The target is a MazG nucleotide pyrophosphohydrolase domain protein.

Target sequence: MNNCEVYKLAMEKYGESHQMTVAVEELSELQKEVCKYQRGENSKQEMAEEIADVEIMLEQMKQHFGFGSLVELYKQGKVNRLKERMEL

Starting binder: NGNYTDEETKAIAKKALAELLKHRGDDEYIRGNYDYYLSLIKELAPSYENDPKIKELFDAMFIVMPAKRDDPPELDDNLVGFFQLLIKALSQ

In silico complex, binder last:
């Protein structure tokens, strides 16, 4: 079973409201790890774990709402603008 | 309906991209050519009705065009990005 199938089943089992709440929780955990890193209080592995949790929830949202290509299109424009600001 | 080959679409997209880059950051150019680019994208889209990935890219751009109509800097970014992604998709 691939990740897309797992994400579909998870959204079906738990529901949109629950999965959106989990996404908020994971974002909050990443915020805490970033603050700890800024104070020298954690390892990089702890941030990496929370980044993975956030990425999984973002993929579920993009898949559920059908936003994959829309998000990709916005990202391409923003990355191009970033390259230009840095003169790359 | 949908008479463009991948090579024809790629050529059109490269030409559009080159023109957009020539006028990069020119808000008056973007404002004055909104209808041209919308019509061009509408003309190309039917050729990809049966290609789910490329169809999704066109559908996304049909959301972006009206949403950013009054925001030339953002629309500039999105038009450049669209043609880049289209060329990439057709080059695989």
């Amino acid at each position: 079973m691939n990740n897309c199938e797992v994400y579909k089943l998870a959204m079906e089992k738990y529901g949109e409201s629950h999965q959106m709440t989990v996404a908020v929780e994971e974002l909050s955990e990443l915020q805490k790890e970033v603050c700890k890193y800024q104070r020298g209080e954690n390892s990089k592995q702890e941030m990496a774990e929370e980044i993975a949790d956030v990425e999984i929830m973002l993929e579920q949202m993009k898949q559920h709402f059908g936003f994959g290509s829309l998000v990709e299109l916005y990202k391409q424009g923003k990355v191009n603008r970033l390259k230009e600001r840095m003169e790359l | 309906n949908g008479n463009y080959t991948d090579e024809e679409t790629k050529a059109i997209a490269k030409k559009a991209l080159a023109e957009l880059l020539k006028h990069r950051g020119d808000d008056e150019y973007i404002r004055g050519n909104y209808d041209y680019y919308l019509s061009l994208i509408k003309e190309l889209a039917p050729s990809y009705e049966n290609d789910p990935k490329i169809k999704e890219l066109f559908d996304a751009m049909f959301i972006v065009m009206p949403a950013k109509r009054d925001d030339p800097p953002e629309l500039d970014d999105n038009l450049v990005g669209f043609f880049q992604l289209l060329i990439k998709a057709l080059s695989q």

All structures and binding outcomes here are computed predictions, and none has been measured in an experiment.

Q: Round 1 takes the starting binder as the working design. What does A60->L + Q84->V, in its helices 3 and 4, do?

A: Predicted affinity stays about the same, so the working design stands. L60 rests against target S69 and L70, as alanine did. V84 cannot make glutamine's hydrogen bonds to target Q76 and N80. Binder R24 and V80 gain contacts while V64 leaves target L73 and Y74, so gains and losses may cancel.

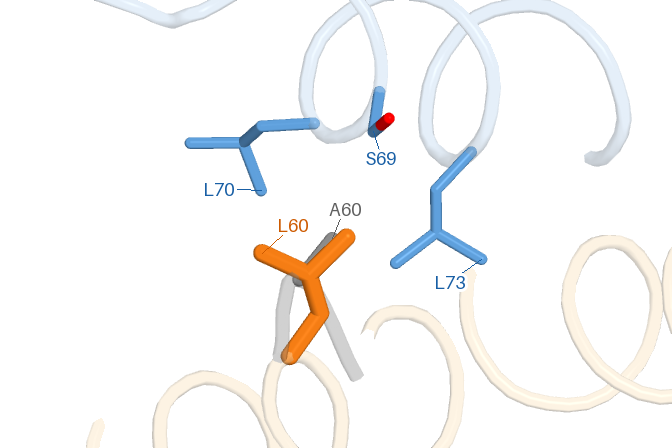
Binder edit A60->L near target S69, L70 and L73, with the old side chain gray, the new one orange and target residues blue. Only one of the repeated predictions is pictured each time, with dashes for its possible hydrogen bonds; some don't hold up in repeat predictions, and the text doesn't count them.

Q: Round 2 tries F82->I in helix 4. How does it fare?

A: The variant is predicted to bind worse and is dropped. F82 only grazes target L73, and the isoleucine variant cannot be placed reliably on the target. So light a contact does not explain the loss.

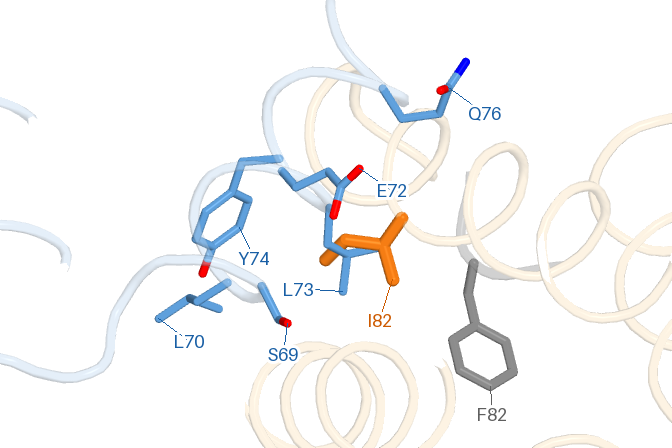
F82->I overlaid on the earlier pose, with target S69, L70, E72, L73, Y74 and Q76.

Q: What follows from D77->Q + Q84->Y, both in helix 4, in round 3?

A: A predicted loss, with no dependable model of the complex. Binder D77 lies against target G77 and forms a salt bridge with target R81, which neutral glutamine cannot do. Tyrosine may also be too bulky to reproduce the hydrogen bonds of binder Q84. Neither edit is kept.

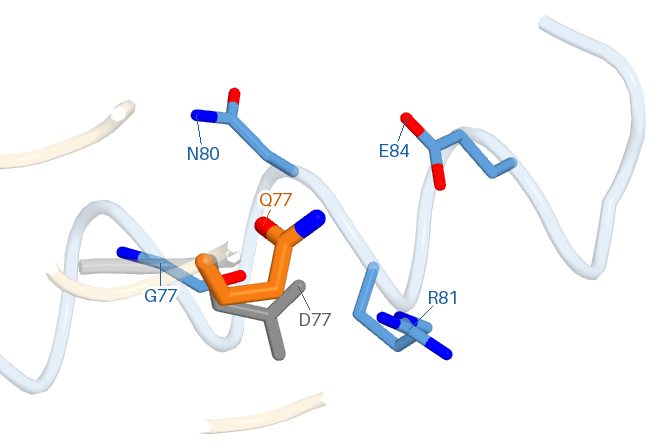
D77->Q overlaid on the earlier pose, with target G77, N80, R81 and E84.

Q: Round 4 pairs A60->M in helix 3 with L85->H in helix 4. What happens?

A: The pair is computed to be unfavorable and is discarded; its placement is uncertain. Binder L85 sits against target E72, L73 and Q76, where a polar ring may fit poorly. Methionine could crowd target S69 and L70, though leucine fits at binder position 60 in round 1.

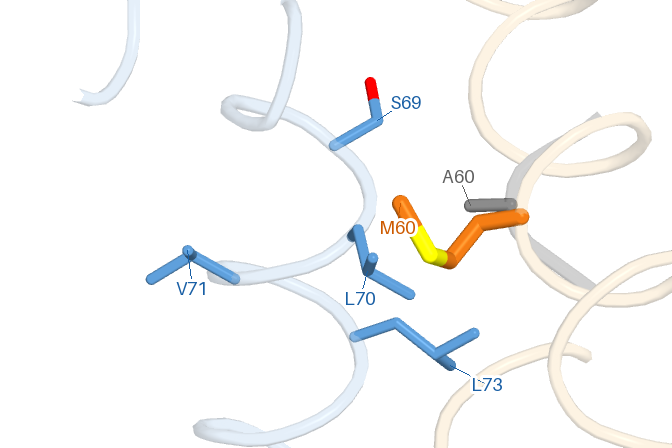
A60->M overlaid on the earlier pose, with target S69, L70, V71 and L73.

Q: In round 5, what is the effect of E56->M + M61->I in helix 3?

A: Predicted affinity falls, no trustworthy pose emerges, and the edits are set aside. Methionine gives up the hydrogen bond from binder E56 to target S69. Branched isoleucine may not reach target L73 as binder M61 does. Either could be responsible.

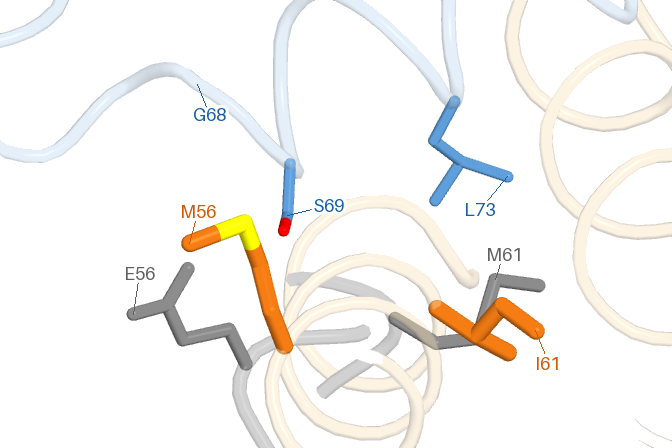
E56->M + M61->I overlaid on the earlier pose, with target G68, S69 and L73.

Q: Round 6 combines a loop edit with one in helix 3: R24->F + A60->M. What results?

A: This is predicted to weaken binding and is not kept. Binder R24 forms a salt bridge with target E84, while also lying near the like charge of target R81. Phenylalanine removes both attraction and repulsion. The new pose is too uncertain to separate that change from the effect of M60.

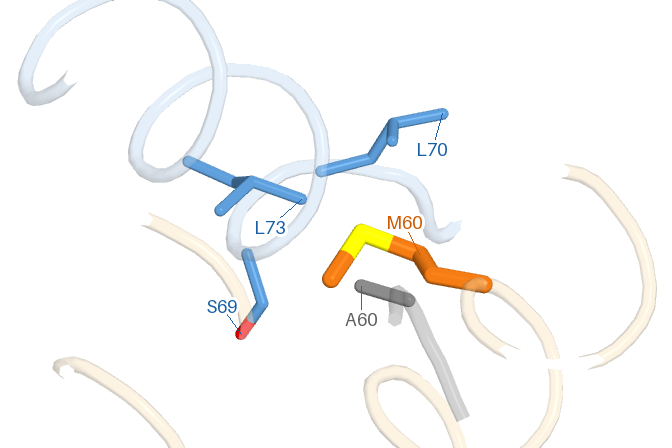
A60->M with target S69, L70 and L73.

Q: How does R24->K + L57->V, in the loop and helix 3, compare in round 7?

A: It is predicted to bind worse, without a reliable pose, and the working design stays. Lysine keeps the positive charge but may lack arginine's reach toward target E84. Binder L57 only brushes target S69, yet valine is less suited to a helix and could also be the cause.

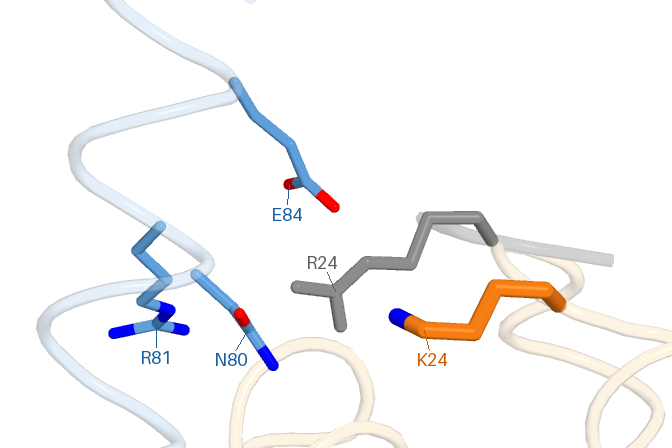
R24->K with target N80, R81 and E84.

Q: What does round 8 show for K53->P + L57->K in helix 3?

A: The edits are computed to be unfavorable and are dropped. Both original residues have only marginal contact with target S69, and the variant's position is unresolved, so contacts explain little. Proline or a newly introduced charge might disturb the binder's own structure.

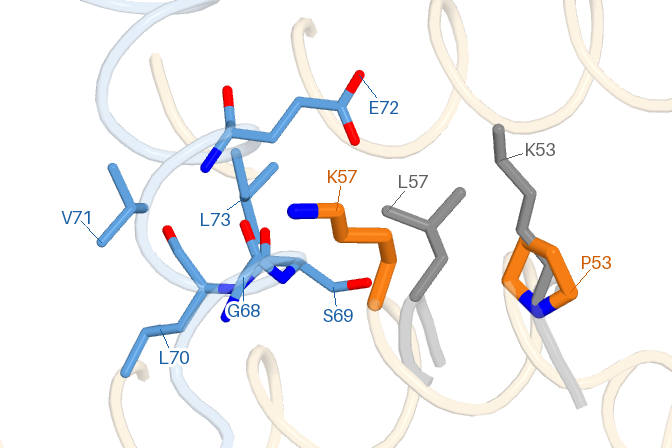
K53->P + L57->K overlaid on the earlier pose, with target residues G68 through L73.

Q: Round 9 makes R24->Q + L85->M. Where does that leave the design?

A: The result is a predicted loss with an uncertain pose, so nothing carries forward. Glutamine cannot form a salt bridge with target E84. Methionine stays hydrophobic but is more flexible than leucine, and may settle less well against target E72, L73 and Q76.

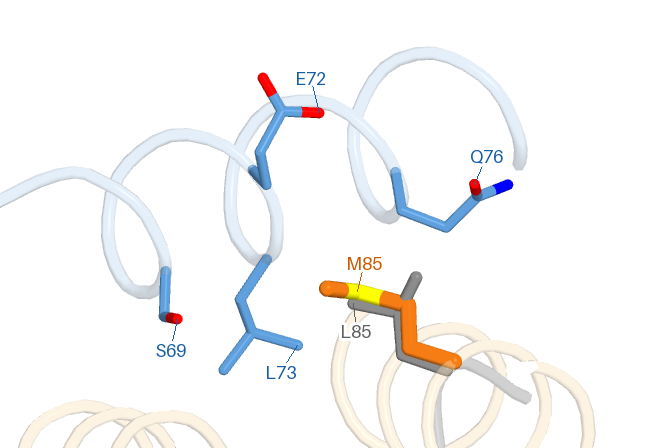
L85->M with target S69, E72, L73 and Q76.

Q: What about D77->Q + L85->M in round 10?

A: Predicted affinity falls, and the pair is rejected. The charge facing target R81 is removed along with the leucine against target L73, and no credible pose results. Both edits have appeared with other partners, but never alone, so their shares remain unknown.

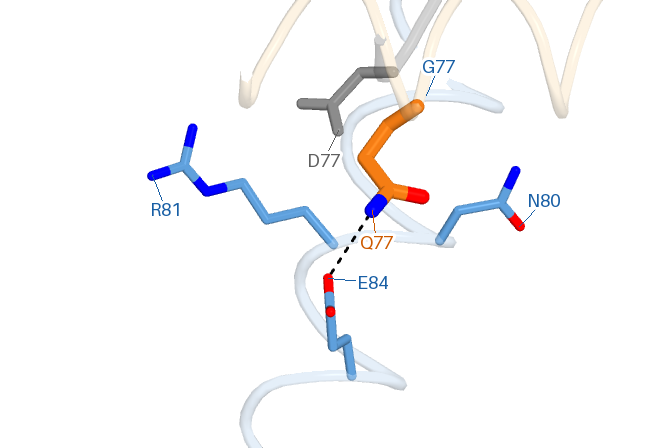
D77->Q with target G77, N80, R81 and E84.

Q: Round 11 tries P73->Q in helix 4. What is the outcome?

A: A large predicted gain, and this becomes the working design. Proline hardly reaches target R81, whereas glutamine lies against it. The longer polar side chain plausibly suits this exposed arginine, and replacing proline may also change the local backbone. Here a single edit earns the credit.

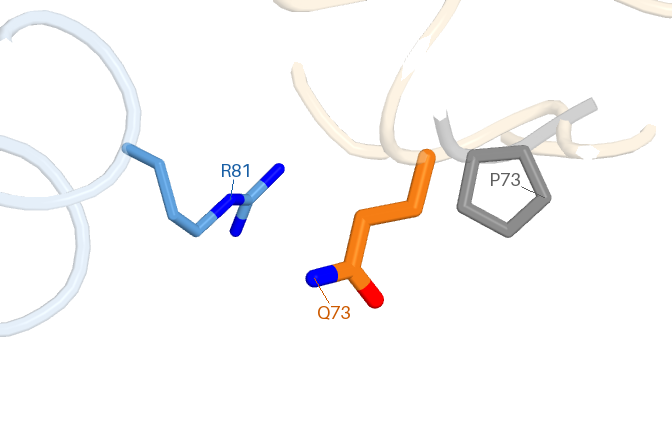
P73->Q with target R81.

Q: With binder Q73 in place, how does R24->F + N78->E, in the loop and helix 4, do in round 12?

A: It is predicted to bind far worse and is discarded. F24 still touches target E84, but the salt bridge is gone. Binder N78 only skims target L73, Y74 and G77, while E78 presses against L73 and Y74. Putting a charge on that hydrophobic surface may add to the cost.

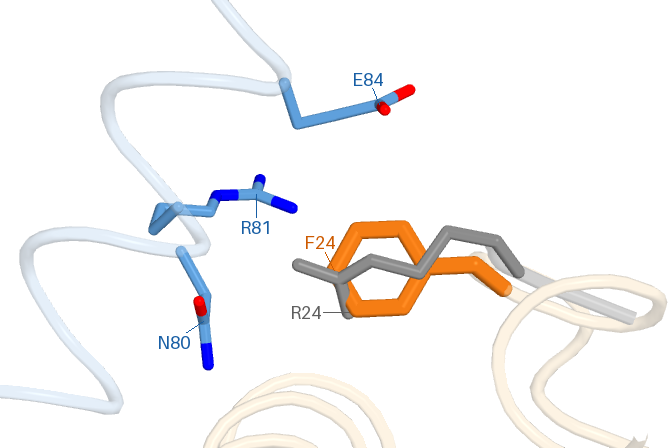
R24->F with target N80, R81 and E84.

Q: Round 13 tests V64->M + L85->K, in helices 3 and 4. What comes of it?

A: Predicted affinity falls sharply, the complex cannot be modelled reliably, and neither edit survives. Binder V64 nestles against target L73 and Y74, where methionine may be too long. Lysine brings a charge next to target L73, perhaps a poor trade even with target E72 nearby.

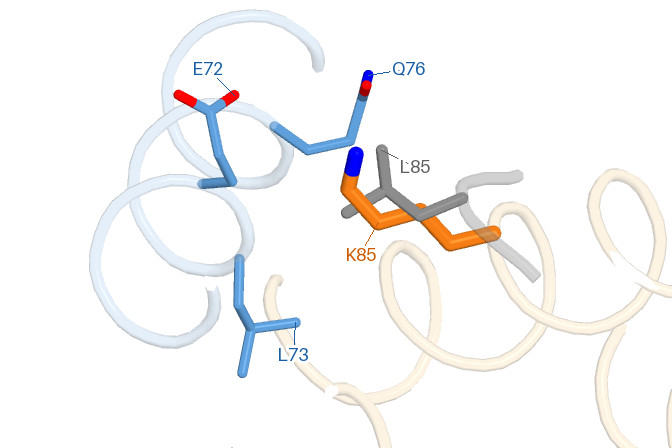
L85->K with target E72, L73 and Q76.

Q: What does N78->Y + G81->A in helix 4 do in round 14?

A: The pair is predicted to strengthen binding and joins the working design. Y78 turns asparagine's faint contacts into close ones with target L73, Y74 and G77. Glutamate also reaches this surface in round 12, which suggests that an uncharged ring suits it better. A81 rests on target Q76, which glycine only grazes, and may steady the helix. The credit cannot be divided.

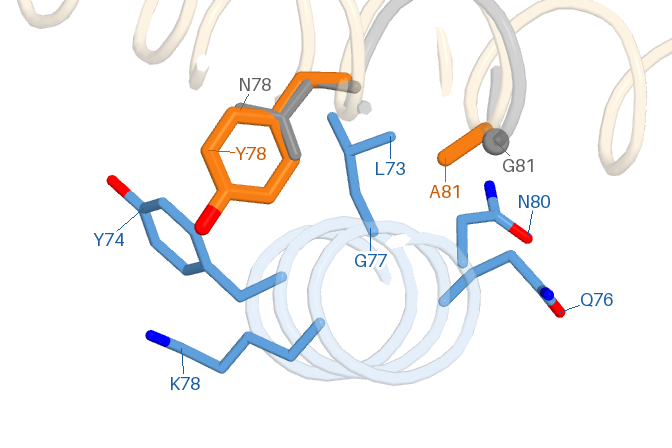
N78->Y + G81->A with target L73, Y74, Q76, G77, K78 and N80.

Q: In round 15, how does R24->L + L57->F fare?

A: It is computed to be unfavorable, so the working design is unchanged. L24 has no lasting contact with the target, forfeiting the salt bridge to target E84. F57 reaches target S69 and E72, but binder A60 loses touch with S69. The added ring apparently does not offset these losses.

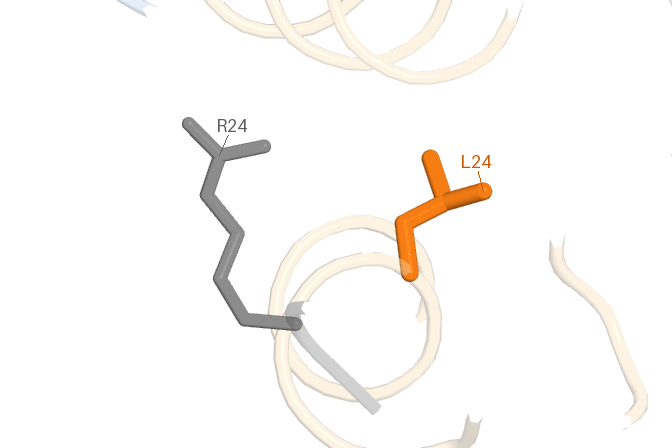
R24->L with the old binder overlaid on the new pose and no target residue near enough to draw.

Q: Round 16 combines D27->S in helix 2 with F82->I in helix 4. What happens?

A: Predicted affinity rises, and both edits are kept. I82 sits firmly against target L73, which phenylalanine only brushes, while binder M61 loses that contact. Binder R24 and E56 gain hydrogen bonds to the backbone of target N80 and G68, respectively. Binder position 27 has no stable target contact before or after. F82->I alone is a predicted loss in round 2, so its value may depend on the edits made since, or S27 may help indirectly.

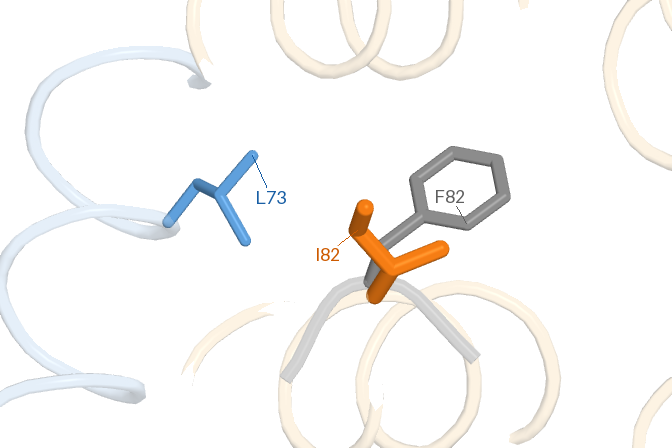
F82->I with target L73.

The best design overall carries D27->S + P73->Q + N78->Y + G81->A + F82->I. It is predicted to bind far better than the start, and its interface is modelled with confidence.

Final binder: NGNYTDEETKAIAKKALAELLKHRGDSEYIRGNYDYYLSLIKELAPSYENDPKIKELFDAMFIVMPAKRDDPQELDDYLVAIFQLLIKALSQ

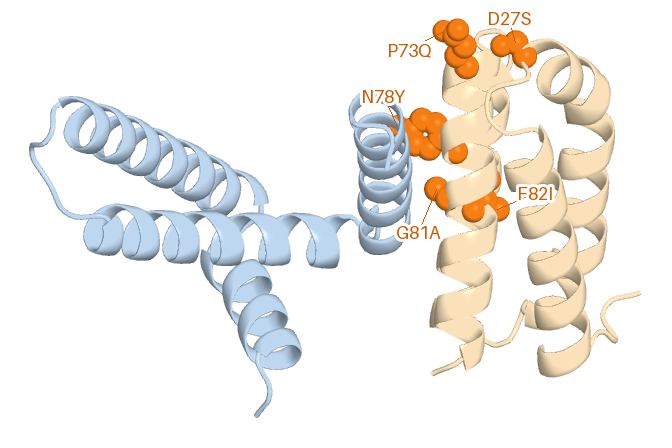
The whole final complex, with the target pale blue, the binder pale orange and side chains that differ from the start as orange spheres.

Q: What does this target want from a binder?

A: The predictions favor hydrophobic cover for the target helix around L70, L73 and Y74. Binder A60, I63 and V64 supply it from helix 3, and Y78, I82 and L85 from helix 4, with small A81 against target Q76.

Around that core, they favor matched polar partners: binder R24 for target E84, binder D77 for target R81, binder E56 for target S69 and the G68 backbone, and binder Q84 for target Q76 and N80, though Q84 is replaced in one pair with no net predicted change. Glutamine is strongly favored over proline at binder position 73, although it is not among the final model's main contacts.

The predictions argue against replacing binder R24, D77 or L85, and against charges at binder positions 78 and 85, beside the target's hydrophobic patch. These cautions all rest on paired edits, so they are less certain than the preference for binder Q73.